A minibinder against a Kribbella PE domain-containing protein

A tyrosine on one of the target's helices offers a broad aromatic face in a site otherwise rich in aspartate and glutamate. The target is a PE domain-containing protein from Kribbella, possibly just one domain of it, and the binder has 70 residues in three helices. All structures here are computed, and designs are judged by prediction, with no affinity measured.

Target sequence: MNDEDLNIDWAVLDVEGVAQVIERAARSISKNEKYRHAVEIEDLEQDARILVATKEDLQECAYGDELGLLHHRLVQDLKDQYKTKAKHADKLTSYDVLLEKAGVE

Starting binder: SPNFTPDDLTRIAERRFKRHGVSEANREIMYERLREFLRENADGLDNAAVSRFRAMLARFLKAVREAAAQ

In silico complex, binder last:
Amino acid sequence: MNDEDLNIDWAVLDVEGVAQVIERAARSISKNEKYRHAVEIEDLEQDARILVATKEDLQECAYGDELGLLHHRLVQDLKDQYKTKAKHADKLTSYDVLLEKAGVE
Amino acid sequence: SPNFTPDDLTRIAERRFKRHGVSEANREIMYERLREFLRENADGLDNAAVSRFRAMLARFLKAVREAAAQ
């Protein structure tokens, strides 16, 4: 099995408490004014699941029963991931608004 | 799910040793535990067995980290 596949561990999502940490981390981001317009909570939850299932340091927190640390790191990773998406969403919104004001169809 | 090999588990552990800078003495302790784990799971390494291995490895690395911080 190659190294990339060895990092993929979907079973970690079944570890006690992990689903609740994911939900809380996604909710924390969804309520943040900086990010709330860039992404929906369902997408945040799915991206969080992917992060935990693919990032070794997050898996270590989950399996080591360090759920507070898992939450903290997961929130930081989500912020880093959506920082770029939030910037692109703002640009697209501005472009759409400009087209509407110009009366283009 | 595909069965894992003993080499897959060794590679999982060794990546963690490198990332955390685990000493040779502590690596030898974990290799001994890996050999025991492989004997206990000689009938195969399914996803459930590997999940138990990852948990054992995570708790070991936590103990190493906490000992180094004291």

In the starting model, binder helix 1 runs past the target's Met1, Asp3 and Leu6 and its acidic pair Glu56 and Glu60. Helix 3 faces the target's Asp9, Tyr63 and Glu66. Each step mutates the running best, initially this starting binder, and is compared with it.

With p.Arg11Glu + p.Arg54Thr, predicted affinity decreases sharply. Binder Arg11 normally forms a salt bridge with target Asp3, hydrogen-bonds to the Met1 backbone and lies against Leu6. Binder Arg54 pairs with target Asp9, bonds to the Leu6 backbone and rests on Tyr63. The variant cannot be placed reliably, plausibly because an acidic site loses positive partners on both helices.

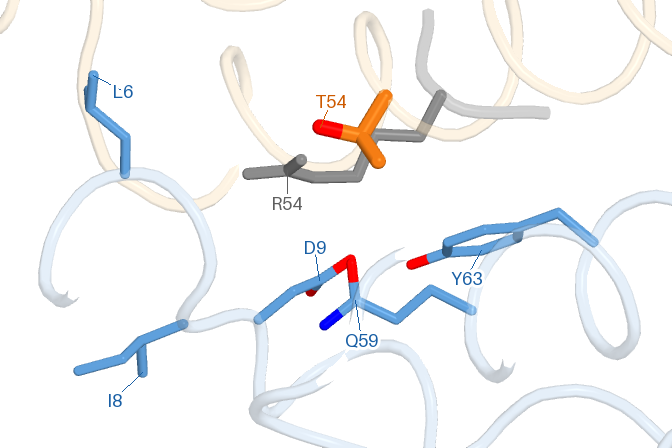
Binder p.Arg54Thr near target Leu6, Asp9 and Tyr63, with the old side chain gray, the new one orange and target residues blue. Here and below, any dashes link polar atoms that lie close in one sampled model; the text follows the consensus of the predictions, so the two can differ.

The combination p.Arg11Glu + p.Ala55Ser is expected to hurt. Glu11 still touches target Leu6 but brings a negative charge close to Asp3, which now pairs with binder Arg15. In helix 3, Ser55 meets target Tyr63 as alanine does. Charge repulsion is a likely cost, although the serine may contribute.

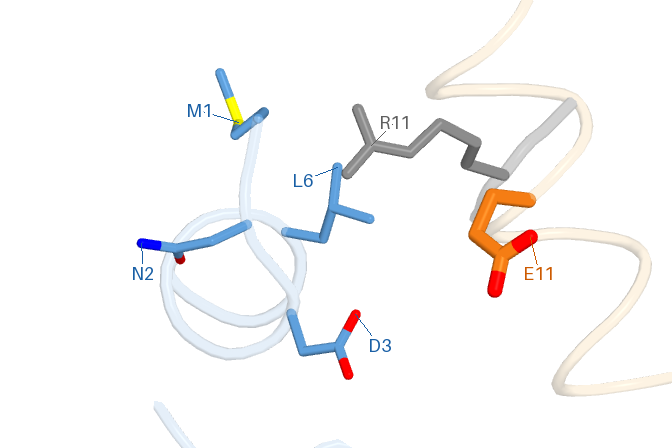
Binder p.Arg11Glu with target Met1, Asp3 and Leu6.

Next, p.Arg19Asn + p.Arg54Tyr underperforms in silico by a wide margin. Binder Arg19, in helix 1, ordinarily bridges to target Glu56 and Glu60, just as Arg54 does to Asp9. Neither replacement is charged, which may explain why no dependable complex emerges. The starting binder remains the running best.

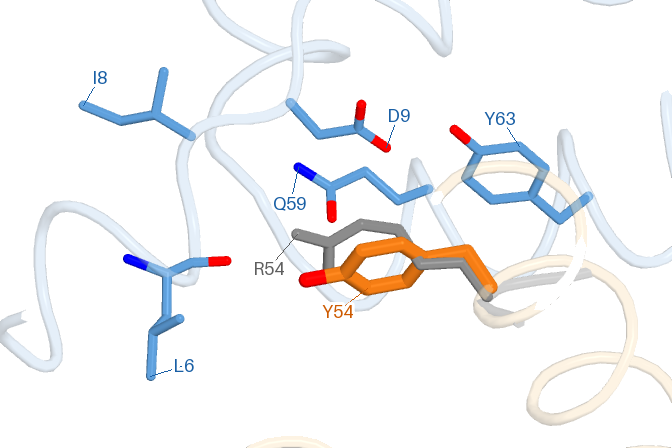
Binder p.Arg54Tyr, overlaid on the earlier pose, near target Leu6, Asp9 and Tyr63.

For p.Tyr31Arg + p.Ala55Ile, the predicted effect is positive, and both mutations are carried forward. Binder position 31, in helix 2, has no lasting target contact with either residue. Ile55 takes over alanine's place against target Tyr63. Its larger hydrocarbon side chain may cover the ring better, but the added positive charge at 31 could also suit this acidic target.

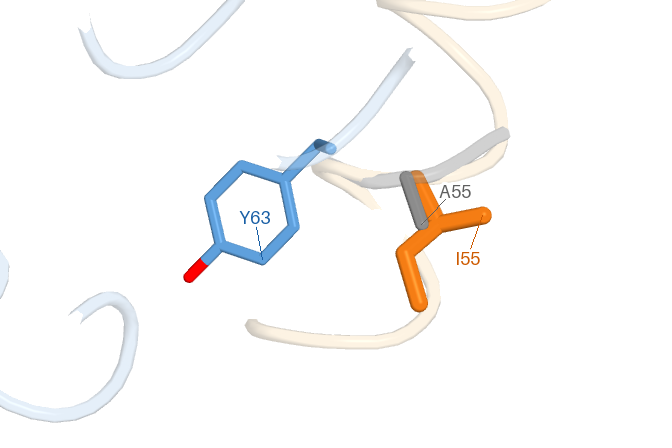
Binder p.Ala55Ile beside target Tyr63.

Adding p.Phe4Tyr + p.Asn26Asp is expected to help, and this becomes the running best. In the binder's opening loop, Phe4 lies against target Met1 and Leu6, whereas Tyr4 rests on Met1. Position 26, in helix 2, makes no persistent contact before or after. The contacts do not account for the gain.

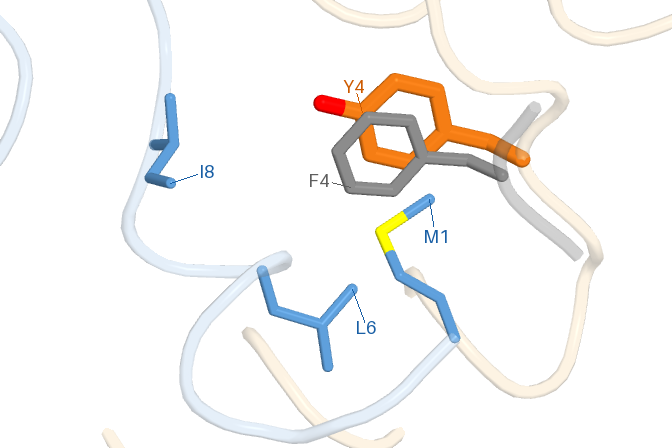
Binder p.Phe4Tyr with target Met1, Leu6 and Ile8.

Predicted affinity increases with p.Gly21Asp + p.Asn47Ala + p.Ser51Ala, and all three are kept. Binder positions 21, in a loop, and 47, in helix 3, stay out of steady contact. Ser51 by now only grazes target Ala11 and Tyr63, and Ala51 grazes just the tyrosine. Alanine favors helices, so a steadier helix 3 is possible, but the interface offers no clear explanation.

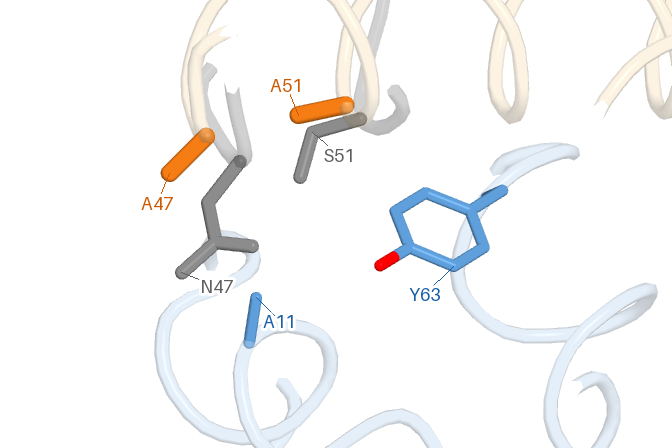
Binder p.Ser51Ala and p.Asn47Ala, shown with target Ala11 and Tyr63.

The variant p.Arg16Tyr + p.Arg54Lys + p.Leu61His is expected to be a much weaker binder. In helix 1, Tyr16 touches target Glu60 but lacks arginine's salt bridges to Glu56 and Glu60. Lys54 keeps the Asp9 bridge and Tyr63 contact while losing the bond to the Leu6 backbone. His61, in helix 3, gives up leucine's faint touch on Glu60. Lysine may be an incomplete substitute for arginine's flat, multiply bonding tip, though the causes cannot be separated.

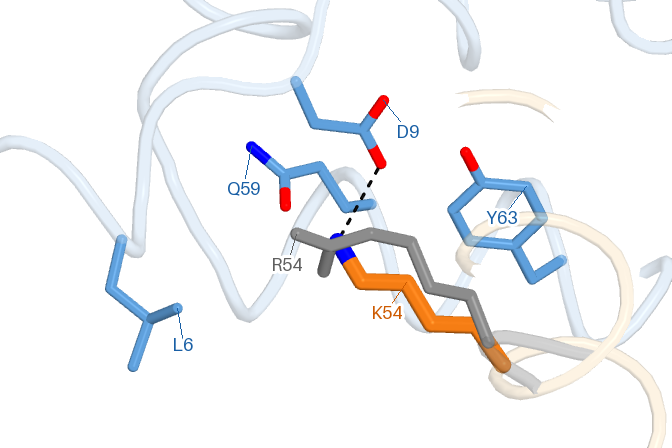
Binder p.Arg54Lys with target Leu6, Asp9 and Tyr63.

On its own, p.Asp8Gly has a strongly negative predicted effect. Binder Asp8, in helix 1, sits against target Leu6, and glycine has no side chain to do so. Nearby Arg11 also loses its hold on Leu6 and the Met1 backbone. Glycine probably both removes a contact surface and loosens the helix that positions this arginine.

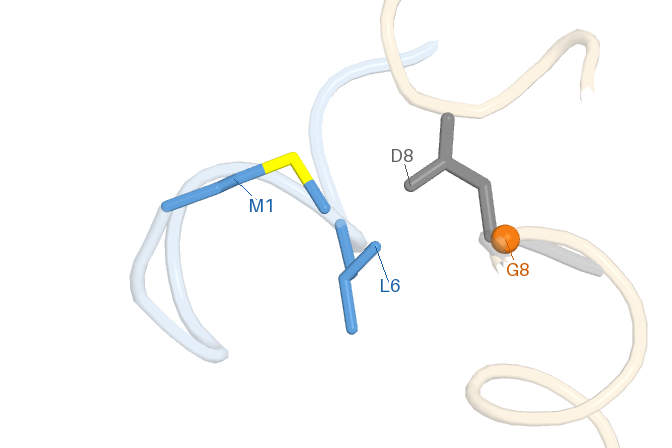
Binder p.Asp8Gly near target Met1 and Leu6.

Predicted affinity falls steeply with p.Asn3Met + p.Ala58Thr + p.Arg65Tyr. Binder loop position 3 only brushes target Met1 either way, and Thr58 meets Tyr63 as alanine does. Near the end of helix 3, Tyr65 abandons arginine's salt bridge to target Glu66, and binder Lys62 leaves that glutamate too. Losing Glu66 is a plausible cause, as is threonine's poorer fit to a helix.

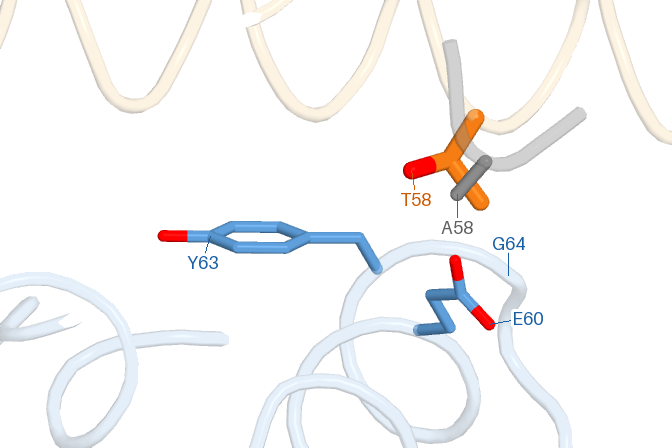
Binder p.Ala58Thr with target Glu60, Tyr63 and Gly64.

The pair p.Tyr4Lys + p.Arg16Ser is expected to hurt considerably. Binder Tyr4 now lightly touches target Leu6 and Ile8, and Lys4 keeps no regular contact. Ser16 trades arginine's bridges to target Glu56 and Glu60 for a hydrogen bond to Glu60. The binder shifts, and its Arg11 comes away from Met1, Asp3 and Leu6. This step alone cannot assign the loss to either mutation.

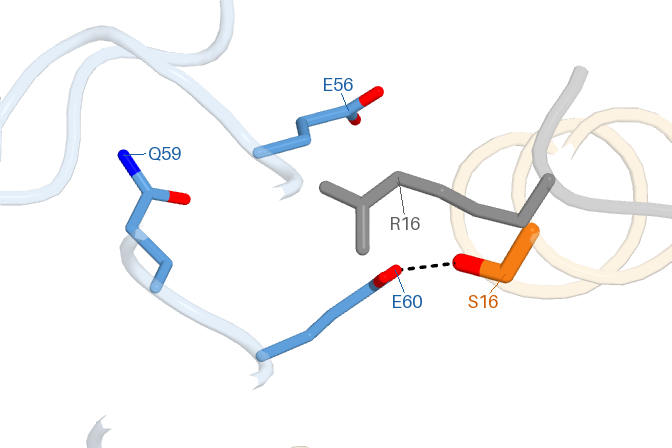
Binder p.Arg16Ser with target Glu56, Gln59 and Glu60.

With p.Arg11Phe + p.Arg54His, the design again underperforms heavily in silico. Phe11 lies against target Asp3 and Leu6, and His54 against Tyr63, so both rings find a surface. Gone, however, are the arginines' bridges to Asp3 and Asp9 and their backbone hydrogen bonds. Packing alone appears to be a poor exchange.

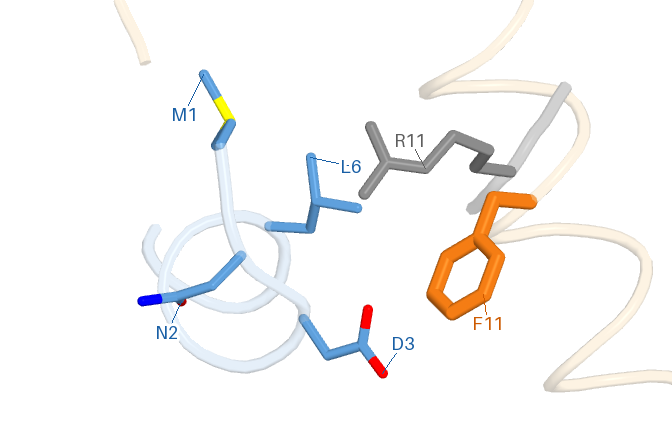
Binder p.Arg11Phe with target Met1, Asp3 and Leu6.

A large drop in predicted affinity follows p.Tyr4Phe + p.Arg19Val + p.Arg54Phe. The first mutation restores the original loop residue. The others remove the charges that pair with target Glu56 and Asp9, and the model finds no convincing placement. Nonpolar side chains presumably leave those carboxylates without suitable partners.

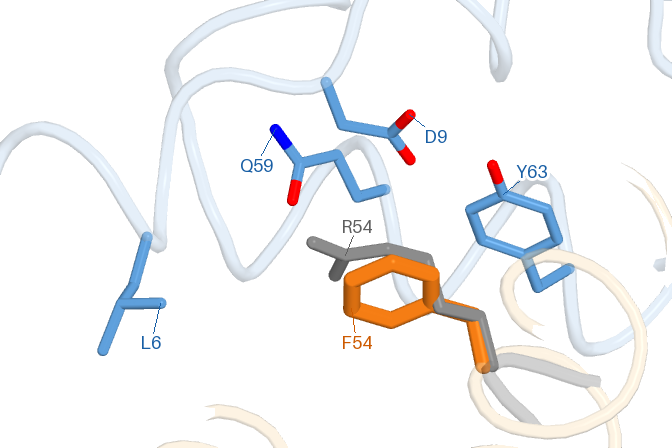
Binder p.Arg54Phe, superposed on the earlier pose, near target Leu6, Asp9 and Tyr63.

The predicted effect of p.Asp8Gly + p.Arg15Ala is strongly negative. Gly8 again forfeits target Leu6, and binder Arg11 again loses its bond to Met1. Ala15, in helix 1, also drops arginine's salt bridge to target Glu56. Since the glycine is very costly by itself, the share due to alanine is unknown.

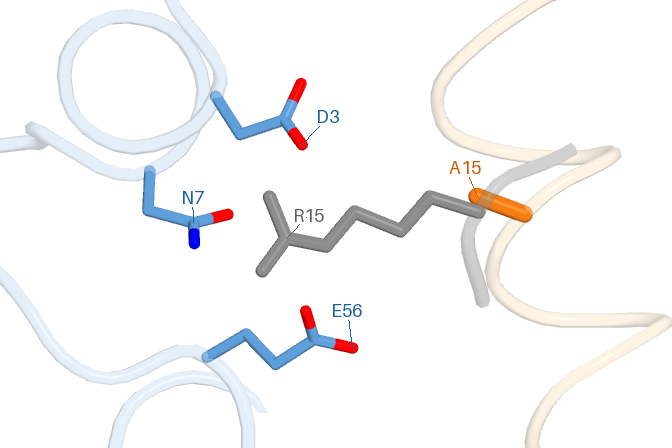
Binder p.Arg15Ala with target Asp3, Asn7 and Glu56.

The single mutation p.His20Asn is expected to give a weaker binder. His20, in binder helix 1, both hydrogen-bonds to target Glu60 and lies against it, whereas Asn20 scarcely reaches it. Asparagine can donate hydrogen bonds too, so the ring's reach and shape probably matter. A new bond from binder Arg15 to the Asp3 backbone does not compensate.

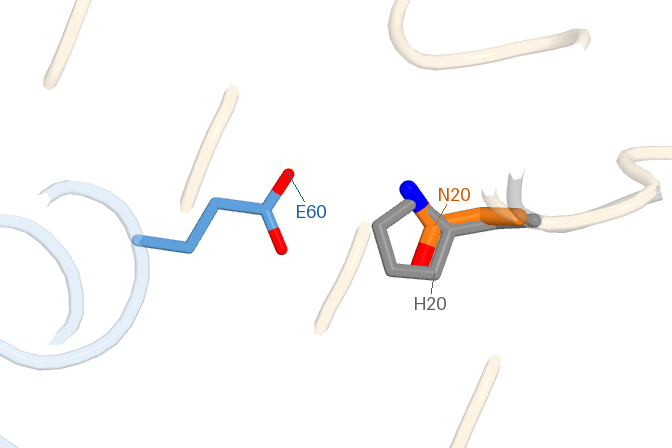
Binder p.His20Asn beside target Glu60.

Taken alone, p.Arg16Ser outperforms the running best in silico and replaces it. Ser16 only skims target Glu60, surrendering the bridges to Glu56 and Glu60. However, binder Arg19 now bridges to Glu60, Ala58 settles against it, and Arg15 bonds to the Asp3 backbone. A small residue may relieve crowding among neighboring arginines. The result also implicates p.Tyr4Lys in the earlier loss, since that variant differs from this one only there.

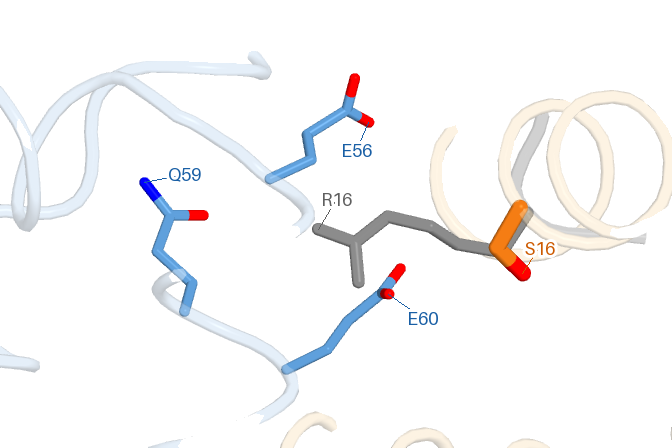
Binder p.Arg16Ser near target Glu56, Gln59 and Glu60.

Predicted affinity decreases greatly with p.Ala51Tyr + p.Arg54Tyr. Binder Ala51 lies at the fringe of target Tyr63, while Arg54, now without its backbone bond, still holds Asp9 and Tyr63. The variant has no trustworthy pose. The lost charge may be responsible, perhaps worsened by bulky rings a helical turn apart.

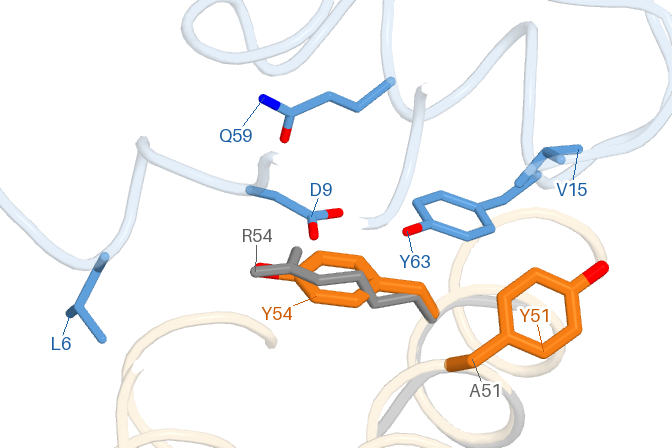
Binder p.Arg54Tyr and p.Ala51Tyr, overlaid on the earlier pose, near target Asp9, Val15 and Tyr63.

By itself, p.Arg54Ile is expected to make a far weaker binder. Isoleucine cannot reproduce the salt bridge to target Asp9, and the complex is no longer modelled with confidence. This isolates position 54 as critical to the prediction. Together with the other replacements, it suggests a need for arginine's combination of charge, length and a flat group beside Tyr63.

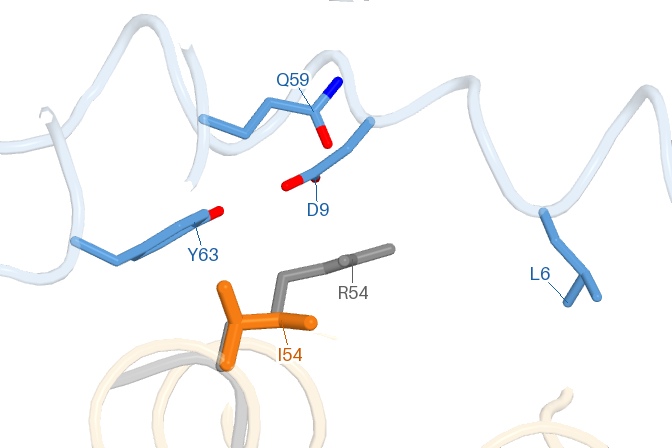
Binder p.Arg54Ile, superposed on the earlier pose, near target Leu6, Asp9 and Tyr63.

The combination p.Arg11Glu + p.Ile55Pro is expected to hurt badly. Glu11 retains target Leu6 but loses the Met1 bond and again confronts Asp3 with a like charge. Pro55 still touches target Tyr63, yet proline lacks the backbone hydrogen a helix needs. Repulsion and a strained helix 3 may both contribute.

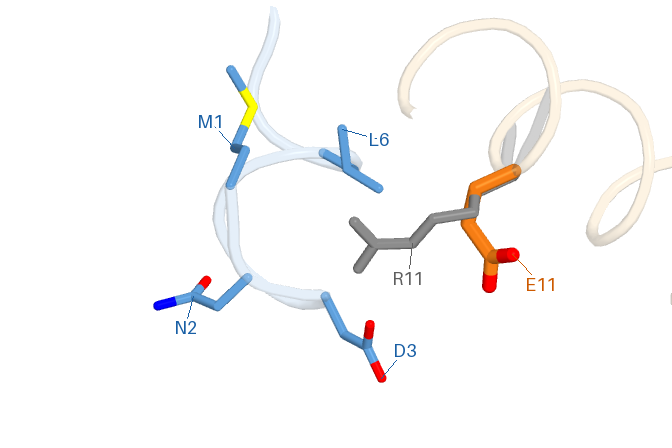
Binder p.Arg11Glu near target Met1, Asp3 and Leu6.

The best design overall carries p.Phe4Tyr + p.Arg16Ser + p.Gly21Asp + p.Asn26Asp + p.Tyr31Arg + p.Asn47Ala + p.Ser51Ala + p.Ala55Ile. It is expected to be a much stronger binder than the start, and its interface is modelled with confidence.

Final binder: SPNYTPDDLTRIAERSFKRHDVSEADREIMRERLREFLRENADGLDAAAVARFRIMLARFLKAVREAAAQ

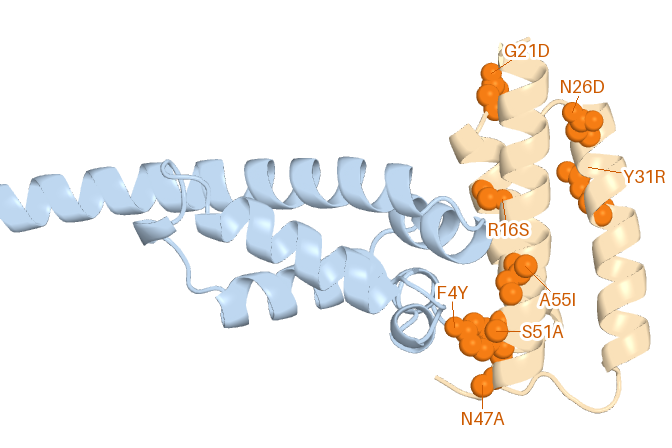
The whole final complex, with the target pale blue, the binder pale orange and side chains that differ from the start as orange spheres.

The predictions favor positive charges placed precisely against this target's acids. The clearest case is binder Arg54, pairing with target Asp9 beside Tyr63. Arg11 serves target Asp3, Met1 and Leu6, Arg15 and Arg19 address Glu56 and Glu60, and Lys62 and Arg65 meet Glu66, though none of these is tested alone. Histidine is preferred to asparagine at binder position 20, against Glu60. More charge is not always better, since serine is favored over arginine at 16.

The favored design also covers the target's nonpolar surfaces, with binder Ile55 and Ala58 on Tyr63, and with Tyr4, Asp8 and Ile12 around Met1 and Leu6. The predictions argue against replacing Arg54, against glycine at 8 and against lysine at 4. With less certainty, because these come only in combinations, they also discourage an acid at 11, uncharged residues at 19 or 65, and proline within helix 3.